Swaps in a nanobody against a Holliday junction resolvase

A valine on one strand of the Lacticaseibacillus Holliday junction resolvase offers the starting nanobody both a side chain to lean on and a backbone to pair with. All structures and binding outcomes here are computational estimates, and none has been measured.

Target sequence: MTQYAQRAFTGEPLEGPIDFRLKIYRPIQKAGSKALKAKKVSGEILPTVKPDLDNVYKAVSDALTGIVYVDDNQVTDLLVIKRYSDNPRVEVEIKGLE

Starting nanobody: QVQLQESGGGLVQAGGSLRLSCAASGNITSDTTFGWYRQAPGKEREFVAAIFEGDLTLYADSVKGRFTISRDNAKNTVYLQMNSLKPEDTAVYYCASDGRKYWGQGTQVTVSS

Structure prediction before any mutation:
């Protein structure tokens, strides 16, 4: 039976396969119309600017290796997305699959 | 090669504030990632906060809204502003760079009730 377990980045590293979800929230550029900025907030317009998804994933996964999980080879399911936001940030959700 | 030195730790009452600094030297750029980690006696080291390329930040749930990571690239210094401190925040705090490849020696933070 496969189960998801959500961790708060504390305690012992997760063992076994993990689902790694990374959401990258990019700042909305100051230039542009009010309508354009609203489409970026709503997600109708998606960012096609740096940083690259794979670079952010590598940096985030390296920061959590040995802390949240033992080795990044445990990642069997990976989602990485990039969106605009009024609150630029990275969000990570890591769940054990067993 | 990167060298990291933490400072700013100390004893503080619950509800108080401290600001930790991490002076970085060596082969670093404005794109270098930095993180703060902590380890309480008898516990595993845990993630606290990180700052990535583009000044994107990530926080552990236990510190969100209370702690702020930032950096001053002109001084090659990373900061951790810690507000509303709780006794469970007591730990040695470590600065790390490049996905925990390089570590400082740690600074003690003690929060008394």
């Amino acid at each position: 039976m496969t189960q998801y377990a959500q961790r708060a980045f504390t305690g012992e590293p997760l063992e076994g396969p993990i689902d790694f979800r990374l959401k990258i929230y990019r700042p909305i550029q100051k230039a542009g119309s009010k309508a354009l900025k609203a489409k970026k907030v709503s997600g109708e317009i998606l960012p096609t600017v740096k940083p690259d998804l794979d670079n952010v994933y590598k940096a985030v996964s390296d920061a959590l290796t040995g802390i949240v999980y033992v080795d990044d080879n445990q990642v069997t399911d990976l989602l990485v997305i990039k969106r605009y936001s009024d609150n630029p940030r990275v969000e990570v959700e890591i769940k054990g699959l067993e | 090669q990167v060298q990291l030195q933490e400072s700013g730790g100390g004893l503080v009452q619950a509800g108080g504030s401290l600001r930790l600094s991490c002076a970085a030297s060596g082969n670093i750029t404005s794109d270098t990632t930095f993180g703060w980690y902590r380890q309480a006696p008898g516990k595993e080291r845990e993630f606290v906060a990180a700052i990535f390329e583009g000044d994107l930040t990530l926080y552990a749930d236990s510190v969100k809204g209370r702690f702020t990571i930032s950096r001053d690239n002109a001084k090659n210094t990373v900061y951790l502003q810690m507000n509303s401190l709780k006794p469970e925040d007591t730990a040695v705090y470590y600065c790390a760079s490049d996905g925990r490849k390089y570590w400082g020696q740690g600074t003690q933070v003690t929060v008394s009730s």

Numbering is sequential along each chain, not by antibody convention. The valine is target Val90, which hydrogen-bonds backbone to backbone with binder Thr57 in CDR2. The same loop reaches a neighbouring target helix, as does CDR3, while binder framework residues Tyr37 and Phe47 cover the helix end and nearby loops. Each mutant is made from the running best and compared with it.

D55S replaces binder Asp55, a CDR2 residue with no steady target contact. Following the swap, the complex shows essentially unchanged predicted binding. Ser55 finds no lasting partner either, so the charge seems to matter little in this setting. The starting design remains the running best.

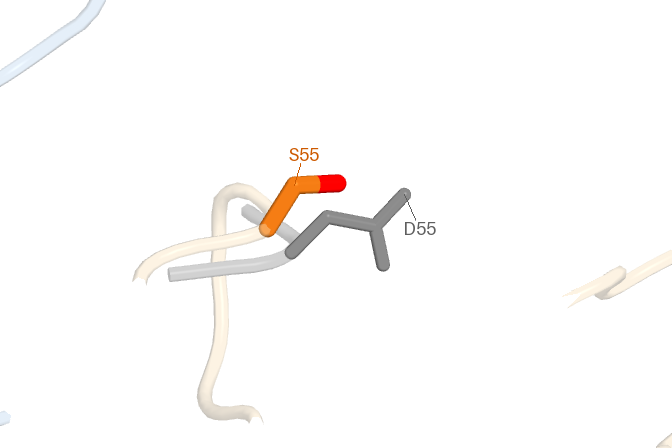
D55S, with the old side chain gray and the new one orange; target residues, blue in these close-ups, are too distant to appear. The close-ups each come from a single predicted structure, whose polar contacts are dashed; the description keeps to bonds found in a majority of the models.

G99S adds a side chain to binder Gly99 in CDR3, which grazes Asp62 and Ala63 of the target helix. If it goes ahead, the running best is expected to be the better binder, so it is dropped. Ser99 does pack against and hydrogen-bond to target Asp62. That gain may be outweighed by crowding or by lost backbone freedom.

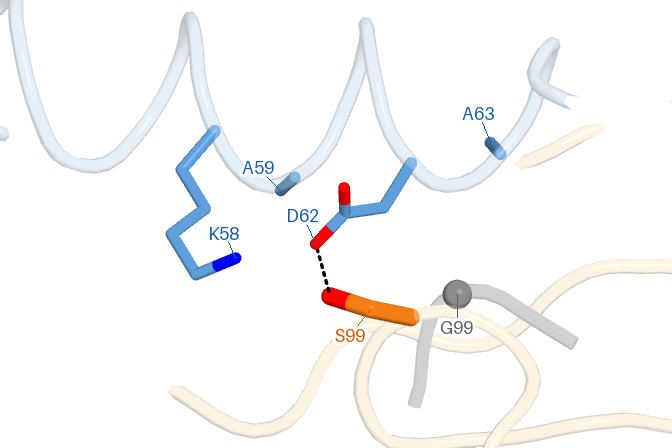
G99S beside target Lys58, Ala59, Asp62 and Ala63.

L58F enlarges binder Leu58 in CDR2, which rests on target Phe9 and Val92. The modelled effect is a looser hold, and leucine stays. The mutant has no reliable docked arrangement, so its contacts are unknown. A rigid ring may be too bulky for this hydrophobic patch.

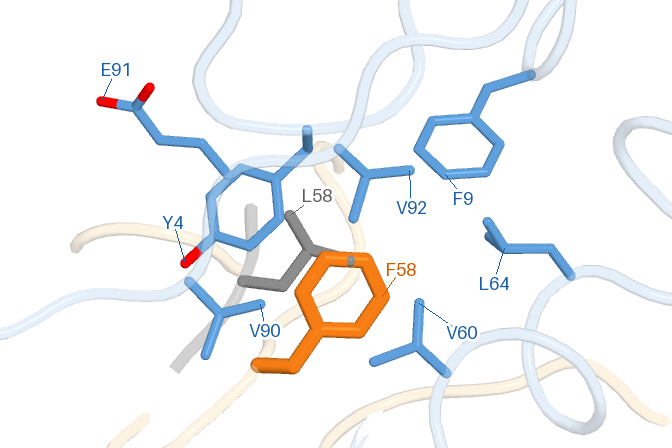
L58F among target Phe9, Val60, Leu64, Val90 and Val92.

L56Q puts an amide in place of binder Leu56, the CDR2 residue lying against target Val90. The change sharply decreases predicted affinity and is rejected. No trustworthy complex emerges. Glutamine probably cannot reproduce leucine's close nonpolar fit beside the paired backbones.

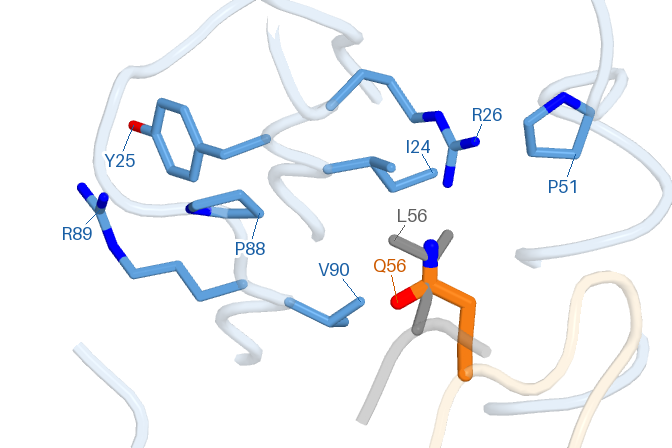
L56Q near target Ile24, Pro51, Pro88, Arg89 and Val90.

F52L trims binder Phe52 in CDR2, whose ring lies on target Ala59 and Val60. Predicted affinity comes out about flat, and phenylalanine stays. Leu52 only brushes target Val56, Ala59 and Val60, and the binder shifts. Its Leu56 picks up target Val56, while its Phe47 leaves target Phe9 and its Thr57 loses the bond to Val90. The altered packing may offset those losses.

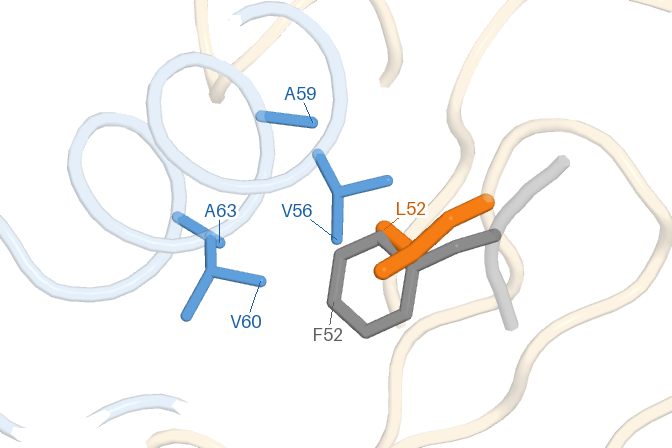
F52L against target Val56, Ala59, Val60 and Ala63.

F52G removes that same binder ring from target Ala59 and Val60 altogether. Following this swap, predicted binding is severely impaired, and the running best stands. The mutant cannot be placed with confidence. Leucine still supplied some hydrophobic bulk, whereas glycine presumably leaves the helix face uncovered.

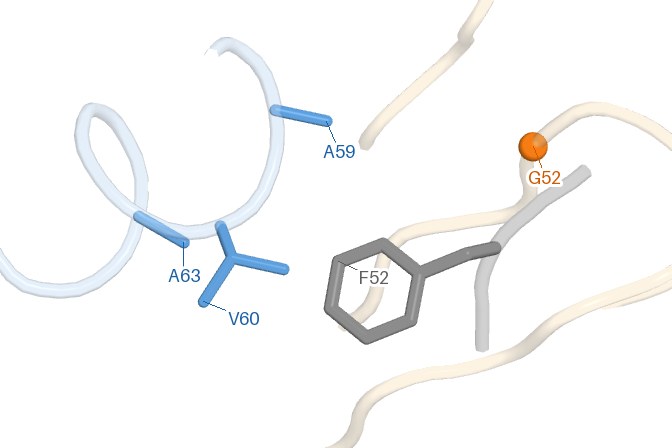
F52G facing target Ala59, Val60 and Ala63.

G54A adds a methyl group to binder Gly54 in CDR2, which has no consistent target contact. With it, the running best is predicted to be outperformed, and the mutant takes its place. Ala54 lightly touches target Pro27. So small a contact may not be the whole explanation; alanine could also steady the loop.

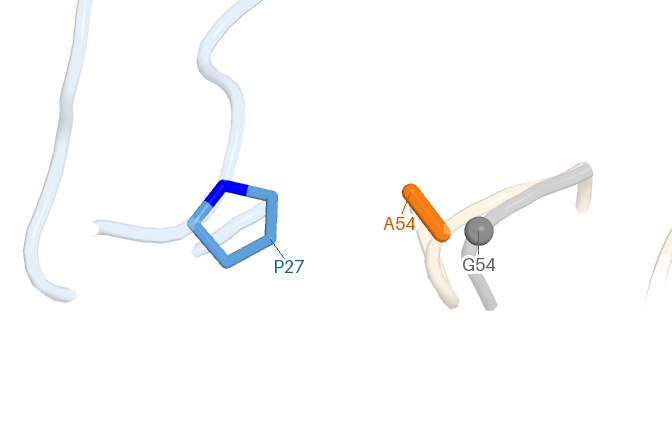
G54A next to target Pro27.

D55S returns, now alongside binder Ala54, where Asp55 just reaches target Pro88. The computed hold is tighter, making G54A+D55S the running best. Ser55 skims the same proline, so contacts do not explain the gain. The swap was neutral beside glycine, which suggests that its value depends on the local loop shape.

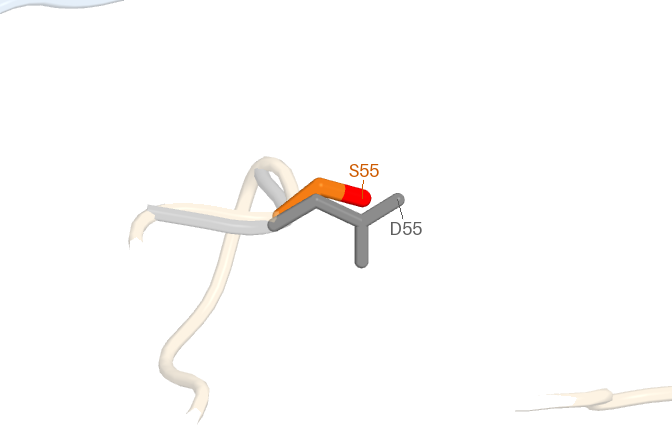
D55S in the G54A background, with no target residue near enough to draw.

E53M exchanges binder Glu53, which packs against target Pro51 from CDR2, for an uncharged chain. It greatly decreases expected affinity and is discarded. The model settles on no dependable placement. Although a proline might seem to invite a hydrophobic partner, glutamate's charge or polarity may matter here.

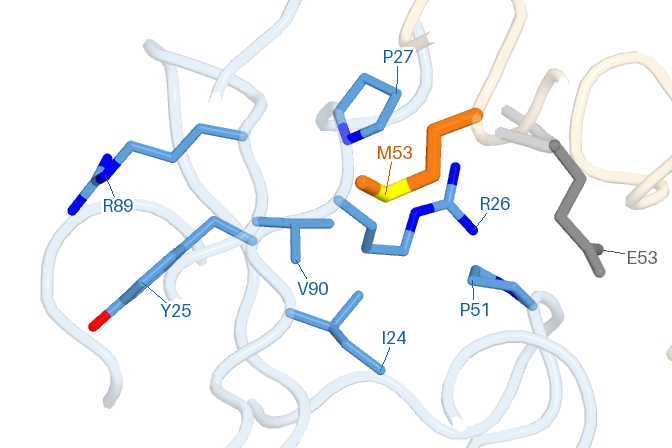
E53M near target Arg26, Pro27, Pro51 and Arg89.

F52S puts a small polar group at binder Phe52, which in the running best contacts target Ala59, Val60, Ala63 and Val90. Predicted affinity is far down, and the swap is dropped. The docking is again uncertain. Like glycine, serine probably lacks the nonpolar bulk this surface needs.

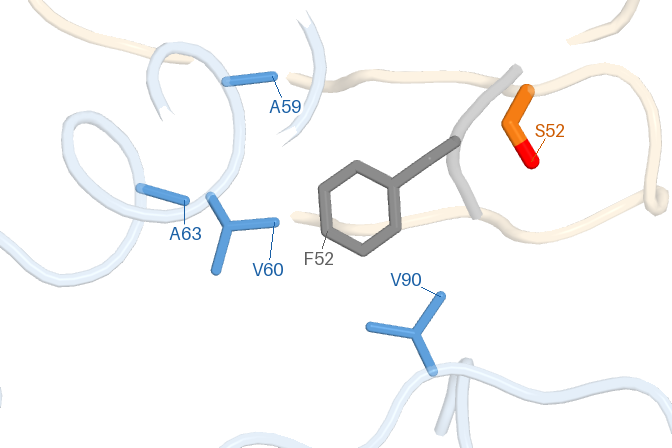
F52S facing target Ala59, Val60, Ala63 and Val90.

L56F introduces a ring at binder Leu56, now nestled against target Pro88, Arg89 and Val90. Following the swap, modelled binding is badly impaired, so leucine is kept. No credible arrangement is found. Hydrophobicity alone appears insufficient, and the ring may not fit the space.

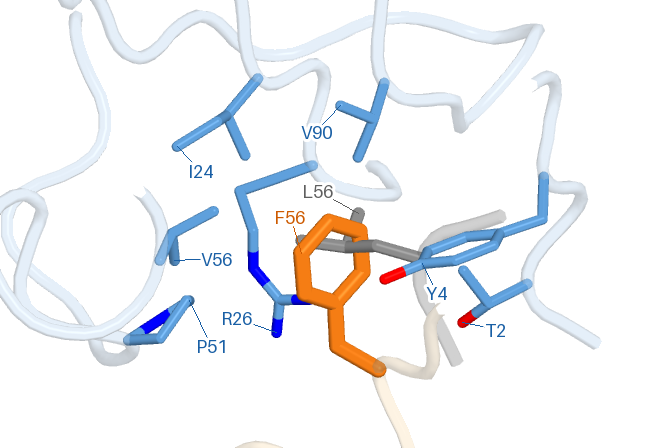
L56F among target Ile24, Arg26, Pro51, Val56 and Val90.

E53L tries a branched hydrophobic side chain where binder Glu53 meets target Pro51. If it goes ahead, the running best is expected to remain much the better binder, so it is set aside. Its position on the target is unresolved. Methionine and leucine both remove the carboxylate, which points to a role for that group, though no salt bridge is seen to confirm it.

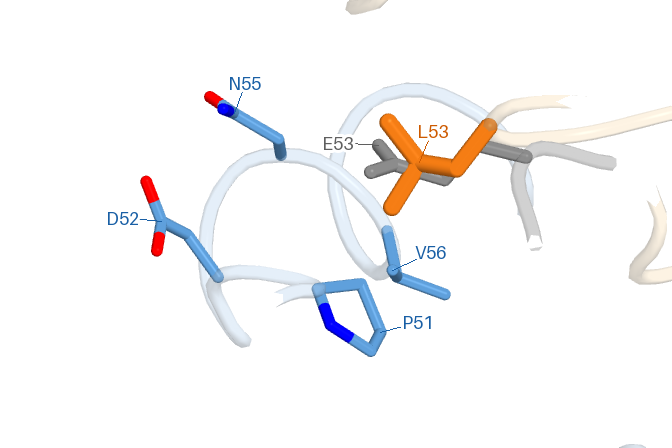
E53L beside target Pro51, Asp52, Asn55 and Val56.

G99F places a large ring at binder Gly99, still in faint contact with target Asp62 and Ala63. The predicted hold is far looser, and glycine stays. No convincing complex forms in the model. Serine was costly and phenylalanine more so, consistent with little room against the helix.

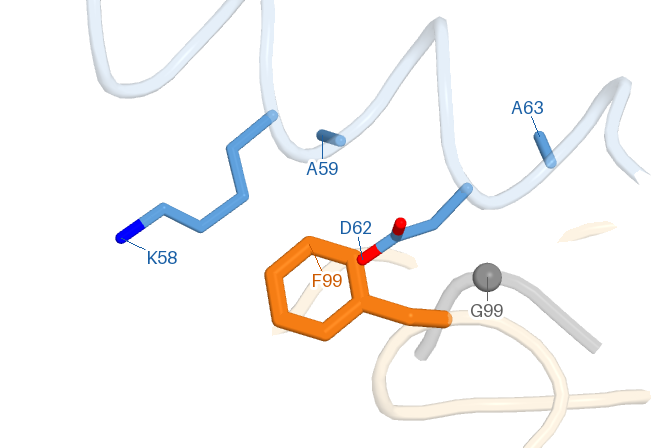
G99F beside target Lys58, Ala59, Asp62 and Ala63.

R100Q shortens and neutralizes binder Arg100 in CDR3, which packs on target Ala63 and Ile67 and hydrogen-bonds to the Thr65 backbone. The change increases predicted affinity, and G54A+D55S+R100Q becomes the running best. Gln100 hydrogen-bonds to the backbones of target Asp62, Ala63 and Thr65. Its amide probably suits the backbone groups left exposed where the helix ends.

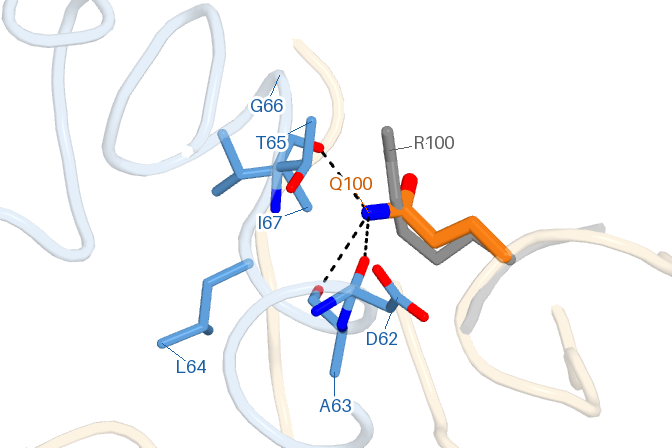
R100Q at target Asp62, Ala63, Thr65 and Ile67.

Y59F strips the hydroxyl from binder Tyr59 in CDR2, a marginal neighbour of target Phe9. Predicted affinity is roughly level, and the swap is not carried forward. Phe59 keeps the glancing contact, and binder Leu56 gains one with target Val56. The hydroxyl seems to contribute little.

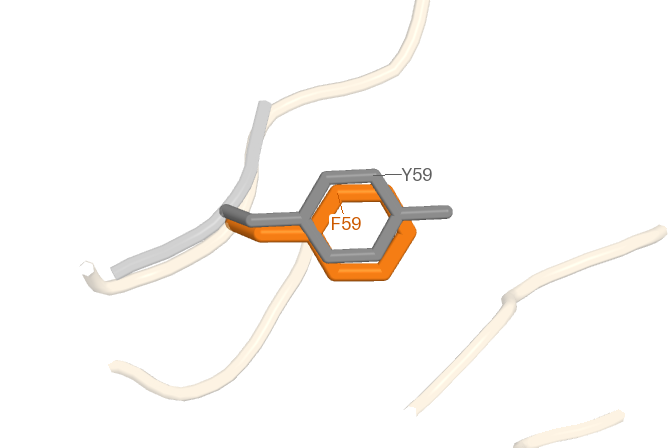
Y59F, with no target residue close enough to show.

L56I moves the branch point of binder Leu56, which sits on target Pro88, Arg89 and Val90. Following the swap, computed binding is strongly impaired, and leucine is retained. Ile56 keeps target Val90 but otherwise turns to Pro51 and Val56, and binder Ala54 also reaches Pro51. Meanwhile, binder Phe52 and Leu58 lose Val90, and the Thr57 backbone bond to it disappears. F52L lost that bond without penalty, so the wider loss of packing around Val90 is the likelier cause.

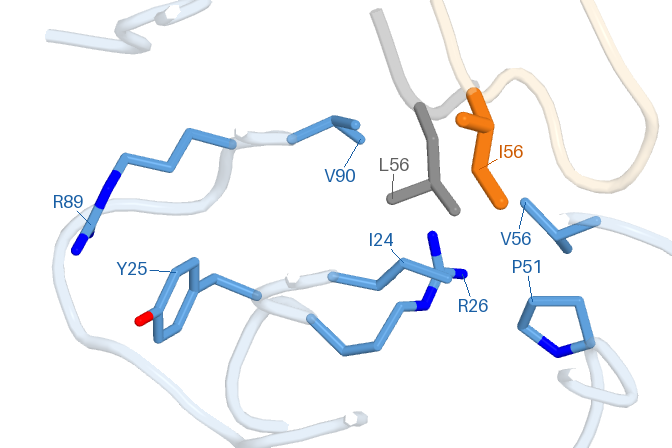
L56I among target Ile24, Pro51, Val56, Arg89 and Val90.

The overall best is G54A+D55S+R100Q, predicted to bind far better than the starting design, with a confidently modelled interface.

Final nanobody: QVQLQESGGGLVQAGGSLRLSCAASGNITSDTTFGWYRQAPGKEREFVAAIFEASLTLYADSVKGRFTISRDNAKNTVYLQMNSLKPEDTAVYYCASDGQKYWGQGTQVTVSS

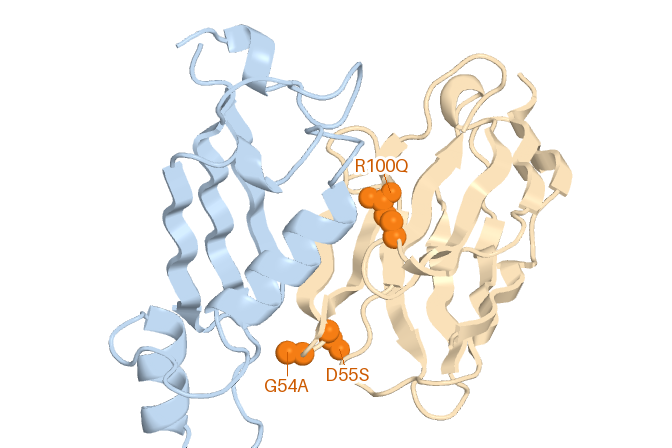
The final complex, with the target pale blue, the binder pale orange and the side chains changed by G54A+D55S+R100Q as orange spheres.

The predictions favor a binder that surrounds target Val90 with well-fitted hydrophobic side chains while Thr57 pairs with its backbone. Binder position 56 prefers leucine to glutamine, phenylalanine and even isoleucine, and position 58 prefers leucine to a ring. Position 52 needs nonpolar bulk against the target helix: phenylalanine or leucine serves, but glycine and serine do not.

At the end of that helix, the predictions favor glutamine at binder position 100 to bond with the target backbone, with glycine beside it at 99. Binder Tyr37 bonds to the target Ala63 backbone and Phe47 covers target Phe9, Leu64 and Ile67, though neither was varied. In the CDR2 turn, the favored run is Glu53, Ala54 and Ser55, the serine helping only once the alanine is present. The swaps to avoid are hydrophobic replacements at 53, added bulk at 58 or 99, small residues at 52 and reshaping at 56.